A binder for this site on the heme response regulator HssR must meet two kinds of surface at once: a patch of isoleucines and prolines edged by lysines, and a cluster of acidic side chains beside a methionine.

The target sequence is: MKKKDICILLVDDEPDIIEIIRYNLSSEGYKVVTAENGRRALEVAKKENPQLIILDVMMPEMDGMETCIQLRKDPELRETVIAFLTARGEDYSQMAGFDAGADDYITKPIKPKILTSKVKALLRRFRGGEAKSNNVLTVSDLVINRDEYKVIKDDEEIMLPRKEFELLYLLASQPGRVFKRVEIMEKIWGNEVVVGDRTIDVHVRKLREKIGDDRIQTVKGVGYKFVE

The starting design, a helical minibinder of 81 residues, is: ESERERRRREALFNILFYTVQKGSTQRKLARRIAEVRRRIAAGEGDRAALEAEERRLAATFARSARELPSLIREEIIKALQ

Folding the sequences together gives this model.
Amino acid sequence: MKKKDICILLVDDEPDIIEIIRYNLSSEGYKVVTAENGRRALEVAKKENPQLIILDVMMPEMDGMETCIQLRKDPELRETVIAFLTARGEDYSQMAGFDAGADDYITKPIKPKILTSKVKALLRRFRGGEAKSNNVLTVSDLVINRDEYKVIKDDEEIMLPRKEFELLYLLASQPGRVFKRVEIMEKIWGNEVVVGDRTIDVHVRKLREKIGDDRIQTVKGVGYKFVE
Amino acid sequence: ESERERRRREALFNILFYTVQKGSTQRKLARRIAEVRRRIAAGEGDRAALEAEERRLAATFARSARELPSLIREEIIKALQ
């Protein structure tokens, strides 16, 4: 996919932020569309079908977390990568209320070139991994179809955001194997991820809410595994 | 055109980029702090949780304010080399 075919939605209520980030990303050849608030972001995302949404957290009325929750309710946006813009140095308790289904975080302040590198890395993972001859996993009570990004549990389809699906597929590909946190970060988010274990923990929690608490086991101090 | 001119242009853009981001962060933190204080005064929500959030936001605000000058200084030093 060429850069000119990639649409990025930038959501922030500050005009100067919109202008400077749009300038930076447009200079790299991306199409950038914008929204000044969460309600408008829902409308623009539906209309433009962006590959990436960069979403500010601290917006008035409908904040970035609520906006992300609403975006994830739209099945047409299931493959869309969503990354938050967040302030540096927040402790884990600030992030514990975070459960919106985002794929990554971008910590402010960030340099222009680092932002473009992060965006490129996020988009490189768009649409998931490599093609396989057998792209359907049947484990326990789950059927996981990588070609369709579908999960079926007890004959009921479960909608997963892209990163939640990729995490489930990774763990379920080798049931019982403990995947170390570093390995999970590298395989799902790559080498350029700034935010560590907090991202994995949120995605595991969201998966447990959707597929059941007993399918993904925490191995304290090491990582996670899928349990049949 | 020259490598030196390119480095100076990049440094200026980095400084602008940092300054805009930090200004926005400061304004948003101040707005969030004011809202948390309003809720505490109004007796809305869990008081202990709101007071903890207020302390956390204030610490983040102070830390953010301290970071910008050193980021700018770093870029100026690189541009003068």
């Amino acid at each position: 996919m060429k850069k000119k075919d990639i649409c990025i939605l930038l959501v922030d209520d500050e005009p100067d932020i919109i202008e400077i980030i749009r300038y930076n990303l447009s200079s790299e050849g991306y199409k950038v569309v914008t929204a000044e608030n969460g309600r408008r972001a829902l409308e623009v995302a539906k209309k433009e079908n962006p590959q990436l949404i960069i979403l500010d957290v601290m917006m008035p009325e409908m904040d970035g977390m609520e906006t992300c929750i609403q975006l994830r309710k739209d099945p047409e946006l299931r493959e869309t990568v969503i990354a938050f813009l967040t302030a540096r140095g927040e402790d884990y308790s600030q992030m514990a209320g975070f459960d919106a289904g985002a794929d990554d975080y971008i910590t402010k302040p960030i340099k222009p070139k680092i932002l473009t590198s992060k965006v490129k890395a996020l988009l490189r993972r768009f649409r998931g991994g490599e093609a396989k001859s057998n792209n359907v996993l049947t484990v326990s009570d789950l059927v996981i179809n990588r070609d369709e990004y579908k999960v079926i549990k007890d004959d009921e389809e479960i909608m997963l955001p892209r990163k939640e699906f990729e995490l489930l597929y990774l763990l379920a590909s080798q049931p019982g194997r403990v995947f170390k946190r570093v390995e999970i970060m590298e395989k799902i988010w790559g080498n350029e991820v700034v935010v560590g274990d907090r991202t994995i923990d949120v995605h595991v929690r969201k998966l447990r809410e959707k597929i059941g608490d007993d399918r993904i086991q925490t191995v304290k101090g090491v990582g996670y595994k899928f349990v049949e | 055109e020259s490598e030196r001119e390119r480095r100076r242009r990049e440094a200026l853009f980095n400084i602008l980029f940092y300054t805009v981001q930090k200004g926005s962060t400061q304004r948003k933190l101040a707005r969030r702090i004011a809202e948390v204080r309003r809720r505490i005064a109004a007796g809305e929500g869990d008081r202990a949780a709101l007071e903890a959030e207020e302390r956390r936001l204030a610490a983040t605000f102070a830390r953010s304010a301290r970071e910008l000058p050193s980021l700018i200084r770093e870029e100026i030093i690189k541009a003068l080399q």

All structures and outcomes here come from computational prediction, and none from an assay. Each variant is built on, and compared with, the best design so far, called the parent sequence.

The first variant combines T25Q, L29F, T60N and S64I. Binder Thr25 and Leu29 rest on target loop residues Ala87 and Met58, respectively; Thr60 grazes target Arg88 and Glu90, and Ser64 has no lasting contact. Binding probably improves, and these swaps are carried forward. Gln25 and Phe29 keep the old partners, Phe29 and Asn60 reach target Gly89, and binder Arg63 gains a hydrogen bond to the backbone of target Arg88. Fuller coverage of this loop may help, though no single swap can be credited.

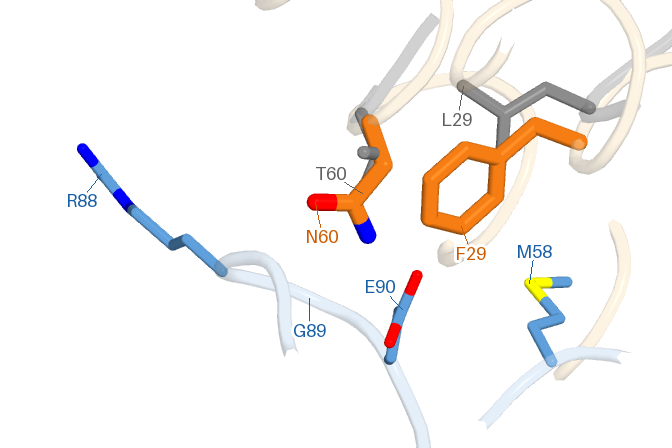
L29F and T60N near target Met58, Arg88, Gly89 and Glu90, with the old binder laid onto the new pose; old side chains are gray, new ones orange and target residues blue. Here and below, any dashes link polar atoms that lie close in one sampled model; the text goes by what most predictions agree on, which may be fewer bonds.

A48E replaces an alanine in the binder's second helix that makes no stable target contact. The swap is predicted to leave the binder about as potent as the parent sequence, and is not kept. Glu48 also finds no partner, which likely explains why the charge matters little.

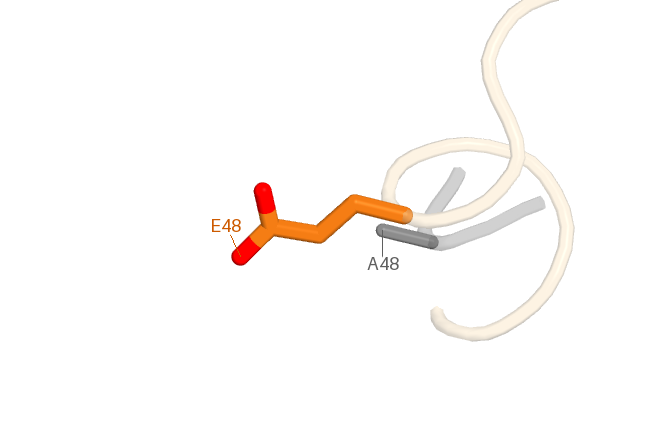
A48E, with no target residue near enough to draw.

F17H, R56P, N60R and K78Y come together. Binder Phe17 nestles among target Ile20, Ile21, Asn24, Ile110, Lys111, Pro112 and Leu115. Binder Arg56 and Lys78 form salt bridges with target Asp91 and Asp154, respectively, and Asn60 touches target Gly89. Next to the parent sequence, this variant is predicted to bind far worse. His17 retains only target Ile20 and Pro112, Pro56 and Tyr78 disengage, and Arg60 pairs with target Asp91 but approaches the like-charged Arg88. A smaller, polar ring probably suits the hydrophobic patch poorly, and proline may also distort the second helix.

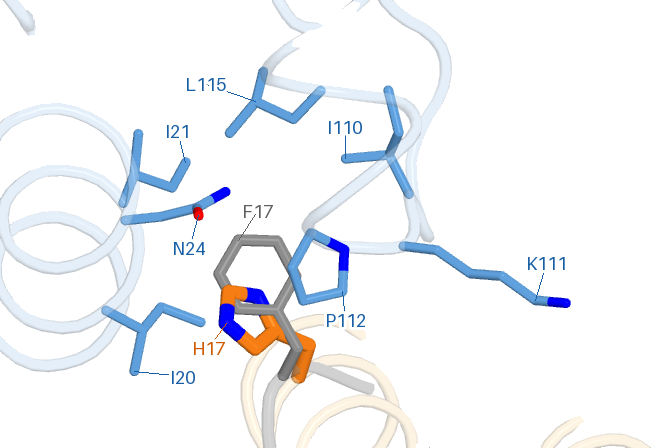
F17H among target Ile20, Ile21, Asn24, Ile110 and Pro112.

S24H and R63E alter a serine lying against target Glu14 and Ile17, and an arginine hydrogen-bonded to the backbone of target Arg88. In the prediction, this binder greatly underperforms the parent sequence. It cannot be placed reliably on the target, so its contacts are unknown. Histidine may be too bulky here, or glutamate may be a poor partner for the loop.

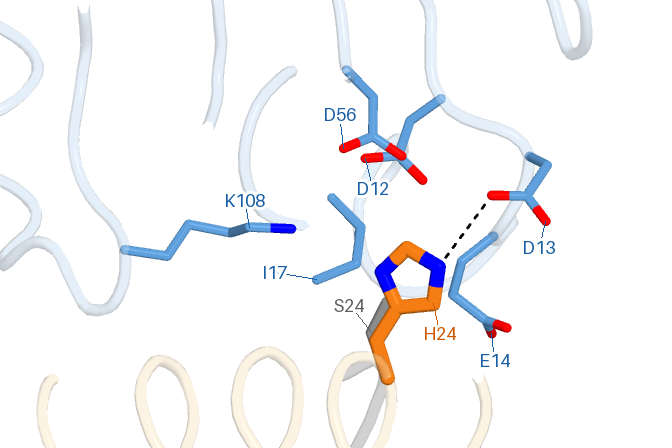
S24H near target Asp12, Asp13, Glu14 and Ile17.

Q21W is paired with R27Y. Binder Gln21 sits against target Ile17 and Pro109 and hydrogen-bonds to the Ile110 backbone, while binder Arg27 forms salt bridges with target Glu14 and Asp16. The variant is expected to be a much weaker binder than the parent sequence. No trustworthy bound arrangement emerges. The aromatic rings remove an amide and a positive charge that each had polar partners, and either loss could matter.

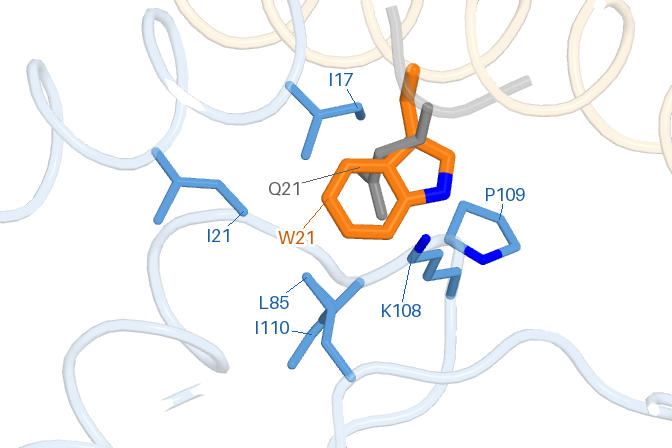
Q21W near target Ile17, Ile21, Pro109 and Ile110.

R32K exchanges one basic residue for another where the binder leans on target Met58. Predicted binding persists essentially unchanged, and the parent sequence stays. Lys32 meets the same methionine, suggesting that either long side chain can supply this contact.

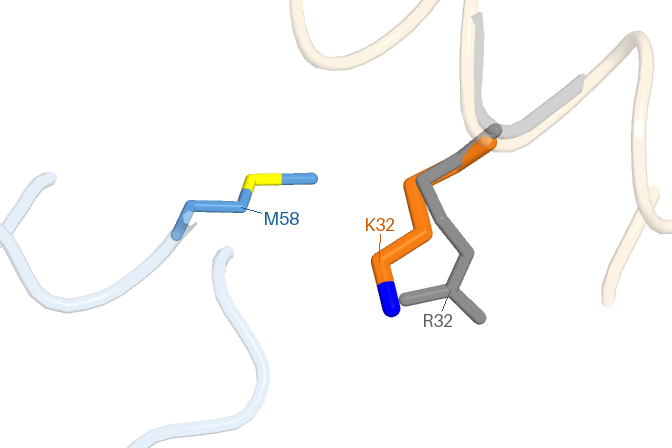
R32K beside target Met58.

V20T and E75K change a valine touching target Asp16, Ile17 and Ile20, and a glutamate paired with target Lys111. The swaps are predicted to render the binder less potent than the parent sequence. Thr20 keeps the same neighbors, but the salt bridge disappears and binder Tyr18 also leaves target Lys111. The cost may come from the charge reversal, from a hydroxyl placed beside isoleucines, or from both.

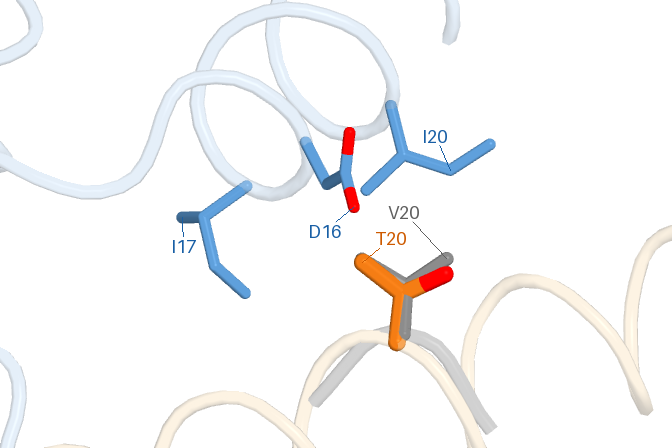
V20T against target Asp16, Ile17 and Ile20.

K28R, R31V, R32K and E75N all replace charged residues. Binder Lys28 forms salt bridges with target Asp12, Asp13 and Asp56 and hydrogen-bonds to the Met58 backbone. Binder Arg31 pairs with target Asp13 and Glu14, Arg32 touches target Met58, and Glu75 pairs with target Lys111. Next to the parent sequence, modelled binding is far worse, and the binder's position is too uncertain to assign contacts. Since R32K alone is tolerated, suspicion falls on the other swaps: arginine's broad head may not fit where lysine's compact ammonium does, and neither valine nor asparagine can form a salt bridge.

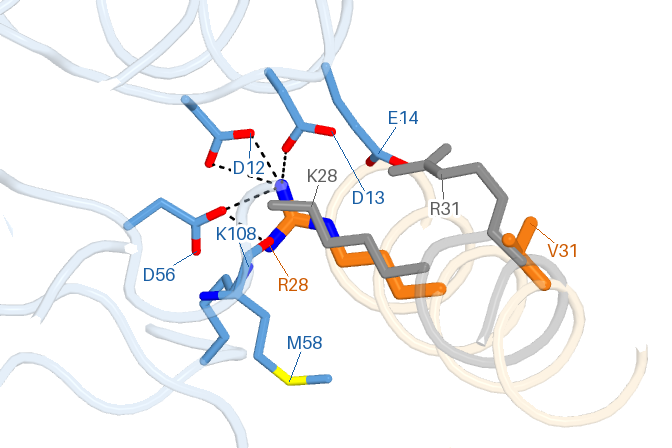
K28R and R31V near target Asp12, Asp13, Glu14, Asp56 and Met58.

K22V and R47P replace a lysine resting on target Pro109 and an arginine with no regular target partner. This binder is predicted to outbind the parent sequence, and both swaps are carried forward. Neither new residue holds a target contact, and binder Arg56 loses its salt bridge to target Asp91, although binder Glu53 also ceases to crowd that like charge. The contacts do not clearly explain the gain.

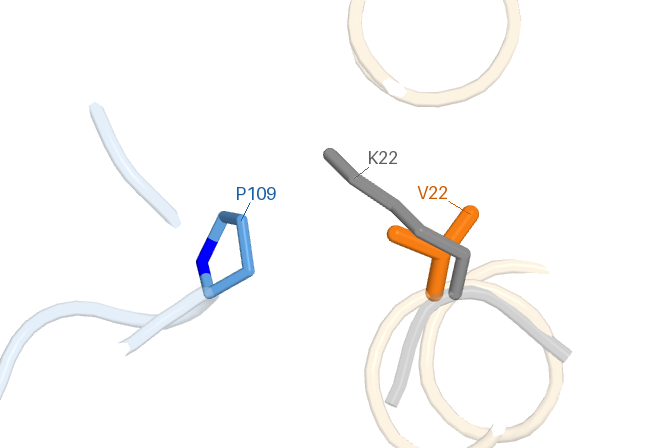
K22V beside target Pro109.

V22L lengthens the newly placed valine, which has no persistent target contact. The variant is computed to be a stronger binder than the parent sequence, and takes its place. Leu22 likewise stays unengaged, but other contacts shift. Binder Tyr18 moves from target Pro109 to Pro112, Glu67 reaches target Pro109, and Arg63 hydrogen-bonds to the backbone of target Lys108, while Phe17 gives up target Lys111 and Leu115. The benefit seems indirect, perhaps because leucine favors a helix more than valine does.

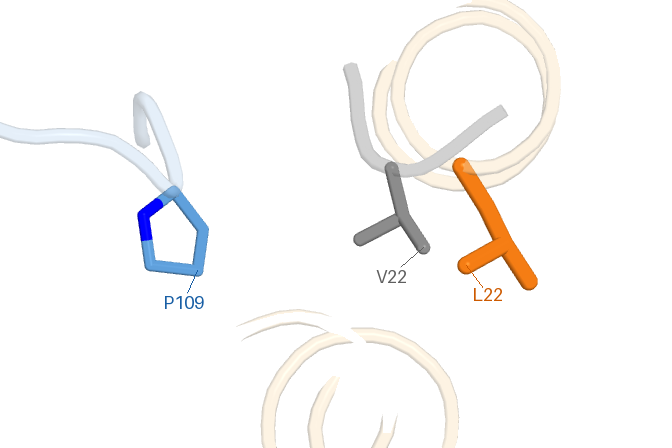
V22L beside target Pro109.

L57M alters a second-helix leucine that only brushes target Met58. Binding probably remains about the same, and the swap is set aside. Binder Met57 makes no lasting contact, and binder Phe29 and Arg56 part from target Met58 and Tyr92, respectively, which suggests that those contacts are individually dispensable.

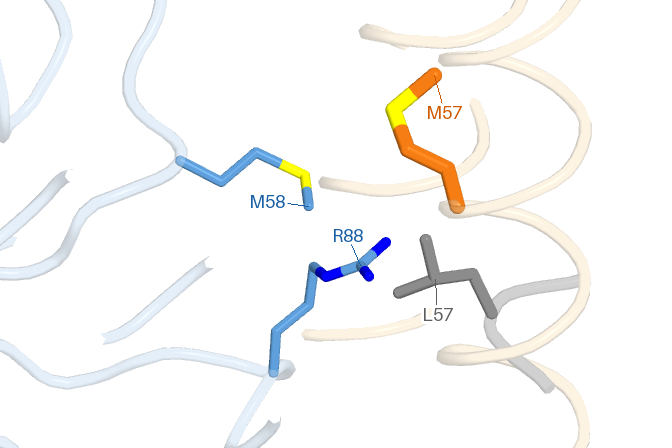
L57M near target Met58 and Arg88.

N14M, L16I, F17L and R27E all lie in the first helix. Binder Asn14 skims target Pro112, Leu16 touches target Ile20, Phe17 fills the hydrophobic patch, and Arg27 pairs with target Glu14. Together the swaps are expected to make the binder far less potent than the parent sequence. Met14 settles on target Pro112, but Leu17 reaches only target Ile20 and Pro112, and Ile16 and Glu27 lose contact. Leucine probably underfills the patch, while glutamate brings negative charge toward an acidic surface.

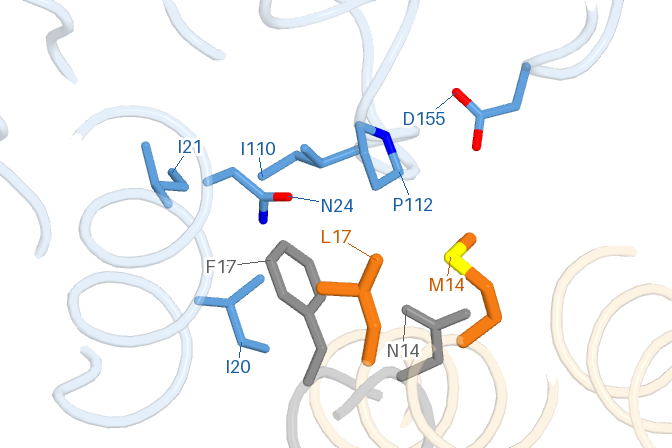
F17L and N14M near target Ile20, Ile21, Asn24, Ile110 and Pro112.

F17Y and K28Y put tyrosine in place of the phenylalanine in the hydrophobic patch and the lysine among the target's aspartates. Next to the parent sequence, the variant binds far worse in the prediction. Tyr17 loses target Ile21, Asn24 and Ile110. Tyr28 touches target Met58 and hydrogen-bonds to Glu90, but the aspartate salt bridges are gone. The patch may disfavor a hydroxyl, and a neutral ring cannot offset the cluster's charge.

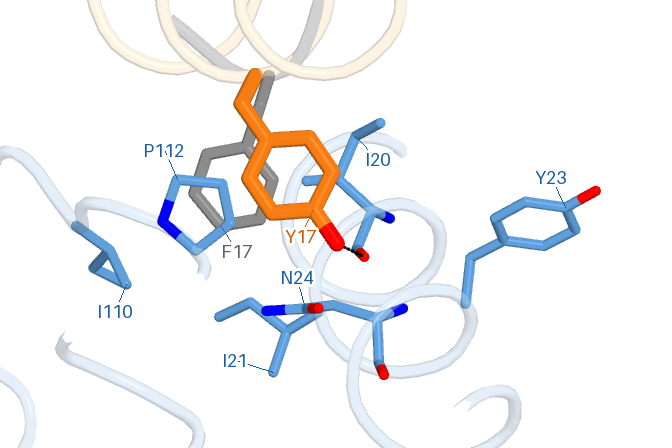
F17Y among target Ile20, Ile21, Tyr23, Asn24, Ile110 and Pro112.

E10D, K28I, E67R and L71I span both helices. Binder Glu10 pairs with target Lys113 and Lys28 with the aspartates; Glu67 and Leu71 rest on target Pro109, with Leu71 also meeting target Lys111. This binder is predicted to fall well short of the parent sequence. Ile28 merely grazes target Met58 and Lys108, and the other new residues make no stable contact. Leaving the acidic cluster without its lysine is a plausible cause, though the other losses may contribute.

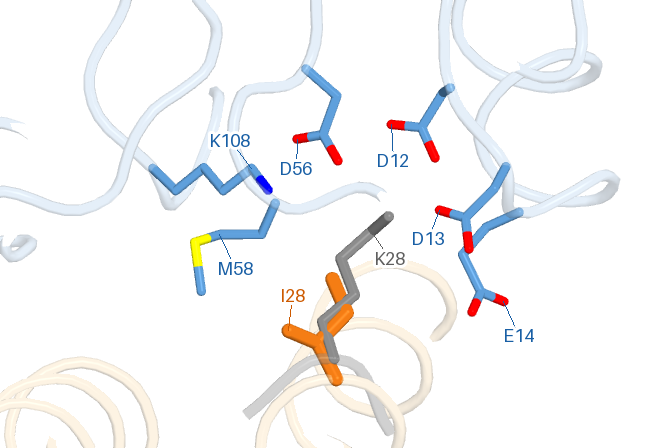
K28I near target Asp12, Asp13, Asp56, Met58 and Lys108.

L16W, S24L, N60W and L71W each add bulk. Binder Leu16 touches target Ile20, Ser24 meets target Glu14 and Ile17, Asn60 skims the loop around target Arg88, and Leu71 lies on target Pro109 and Lys111. The variant is modelled as a much weaker binder than the parent sequence. Every new residue finds the target, with Trp60 hydrogen-bonding to its Gly89 backbone, yet binder Phe13 loses target Ile20 and Asn24, and Glu10 loses its salt bridge. The larger side chains may push the first helix out of position.

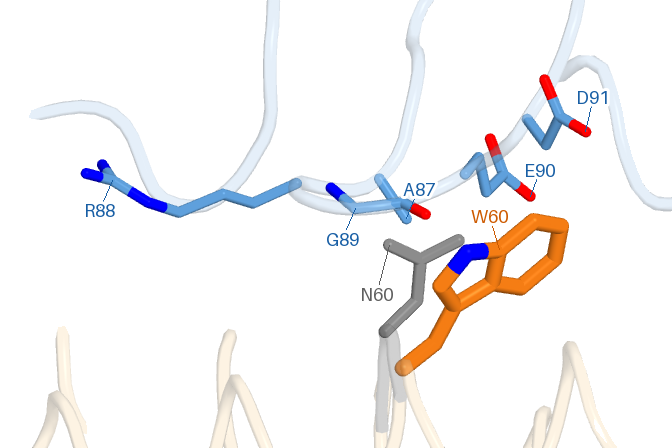
N60W beside target Ala87, Arg88, Gly89, Glu90 and Asp91.

F13V accompanies E53Q, N60W and E67W. Binder Phe13 covers target Ile20, Tyr23, Asn24 and Pro112; Glu53 is unengaged, Asn60 lightly meets the target's Arg88 loop, and Glu67 touches target Pro109. Predicted binding deteriorates sharply. Val13 hardly reaches target Pro112, while Trp60 lies on target Met58 and Ala87, and Trp67 on target Arg88. These loop contacts apparently cannot replace the lost aromatic packing, although F13V is not tested alone.

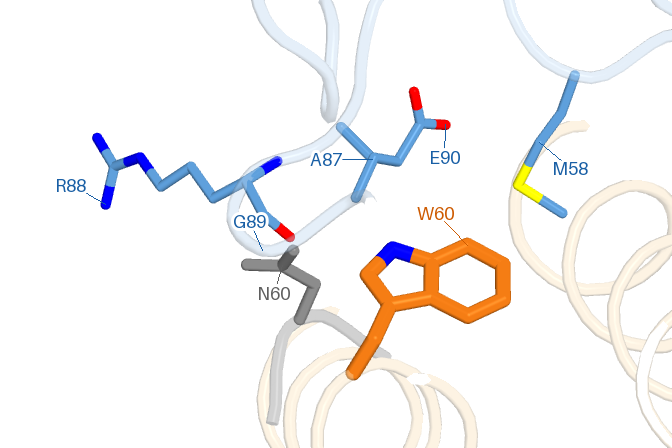
N60W near target Met58, Ala87, Arg88, Gly89 and Glu90.

The best design overall is the V22L variant, which differs from the start by K22L, T25Q, L29F, R47P, T60N and S64I. It is predicted to bind far better than the starting design, with a confidently modelled interface.

Its sequence is: ESERERRRREALFNILFYTVQLGSQQRKFARRIAEVRRRIAAGEGDPAALEAEERRLAANFARIARELPSLIREEIIKALQ

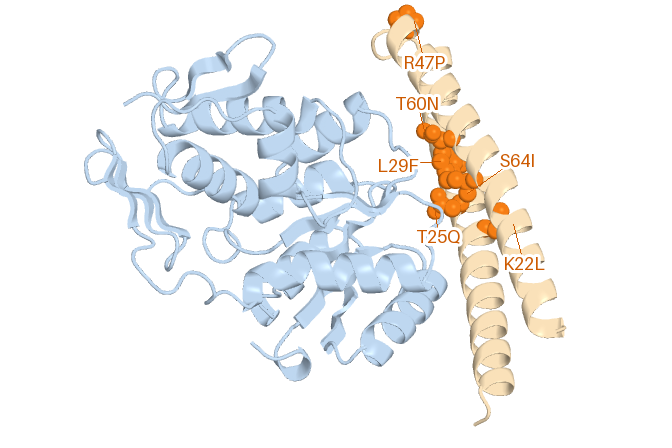
The whole final complex, with the target pale blue, the binder pale orange and side chains that differ from the start as orange spheres.

The predictions favor a first helix that is hydrophobic along one stretch and basic along the next. Binder Phe13 and Phe17, supported by aliphatic Leu16 and Val20, cover the patch around target Ile20 and Pro112. Binder Gln21 offers an amide to the backbone of target Ile110, and a small Ser24 fits against target Glu14 and Ile17. Binder Lys28 meets target Asp12, Asp13 and Asp56, flanked by Arg27 and Arg31, while binder Glu10 pairs with target Lys113. Most of these preferences are inferred from grouped swaps.

Around this core, the predictions favor leucine over valine at binder position 22, Pro47 only as part of a pair, and Gln25, Phe29, Asn60 and Ile64 as a set beside the target's loops. Binder positions 32, 48 and 57 tolerate the swaps tried. The combinations to avoid, by these predictions, are those that shrink the core phenylalanines or make them polar, replace Lys28, reverse charges facing complementary target residues, or crowd the interface with several bulky side chains.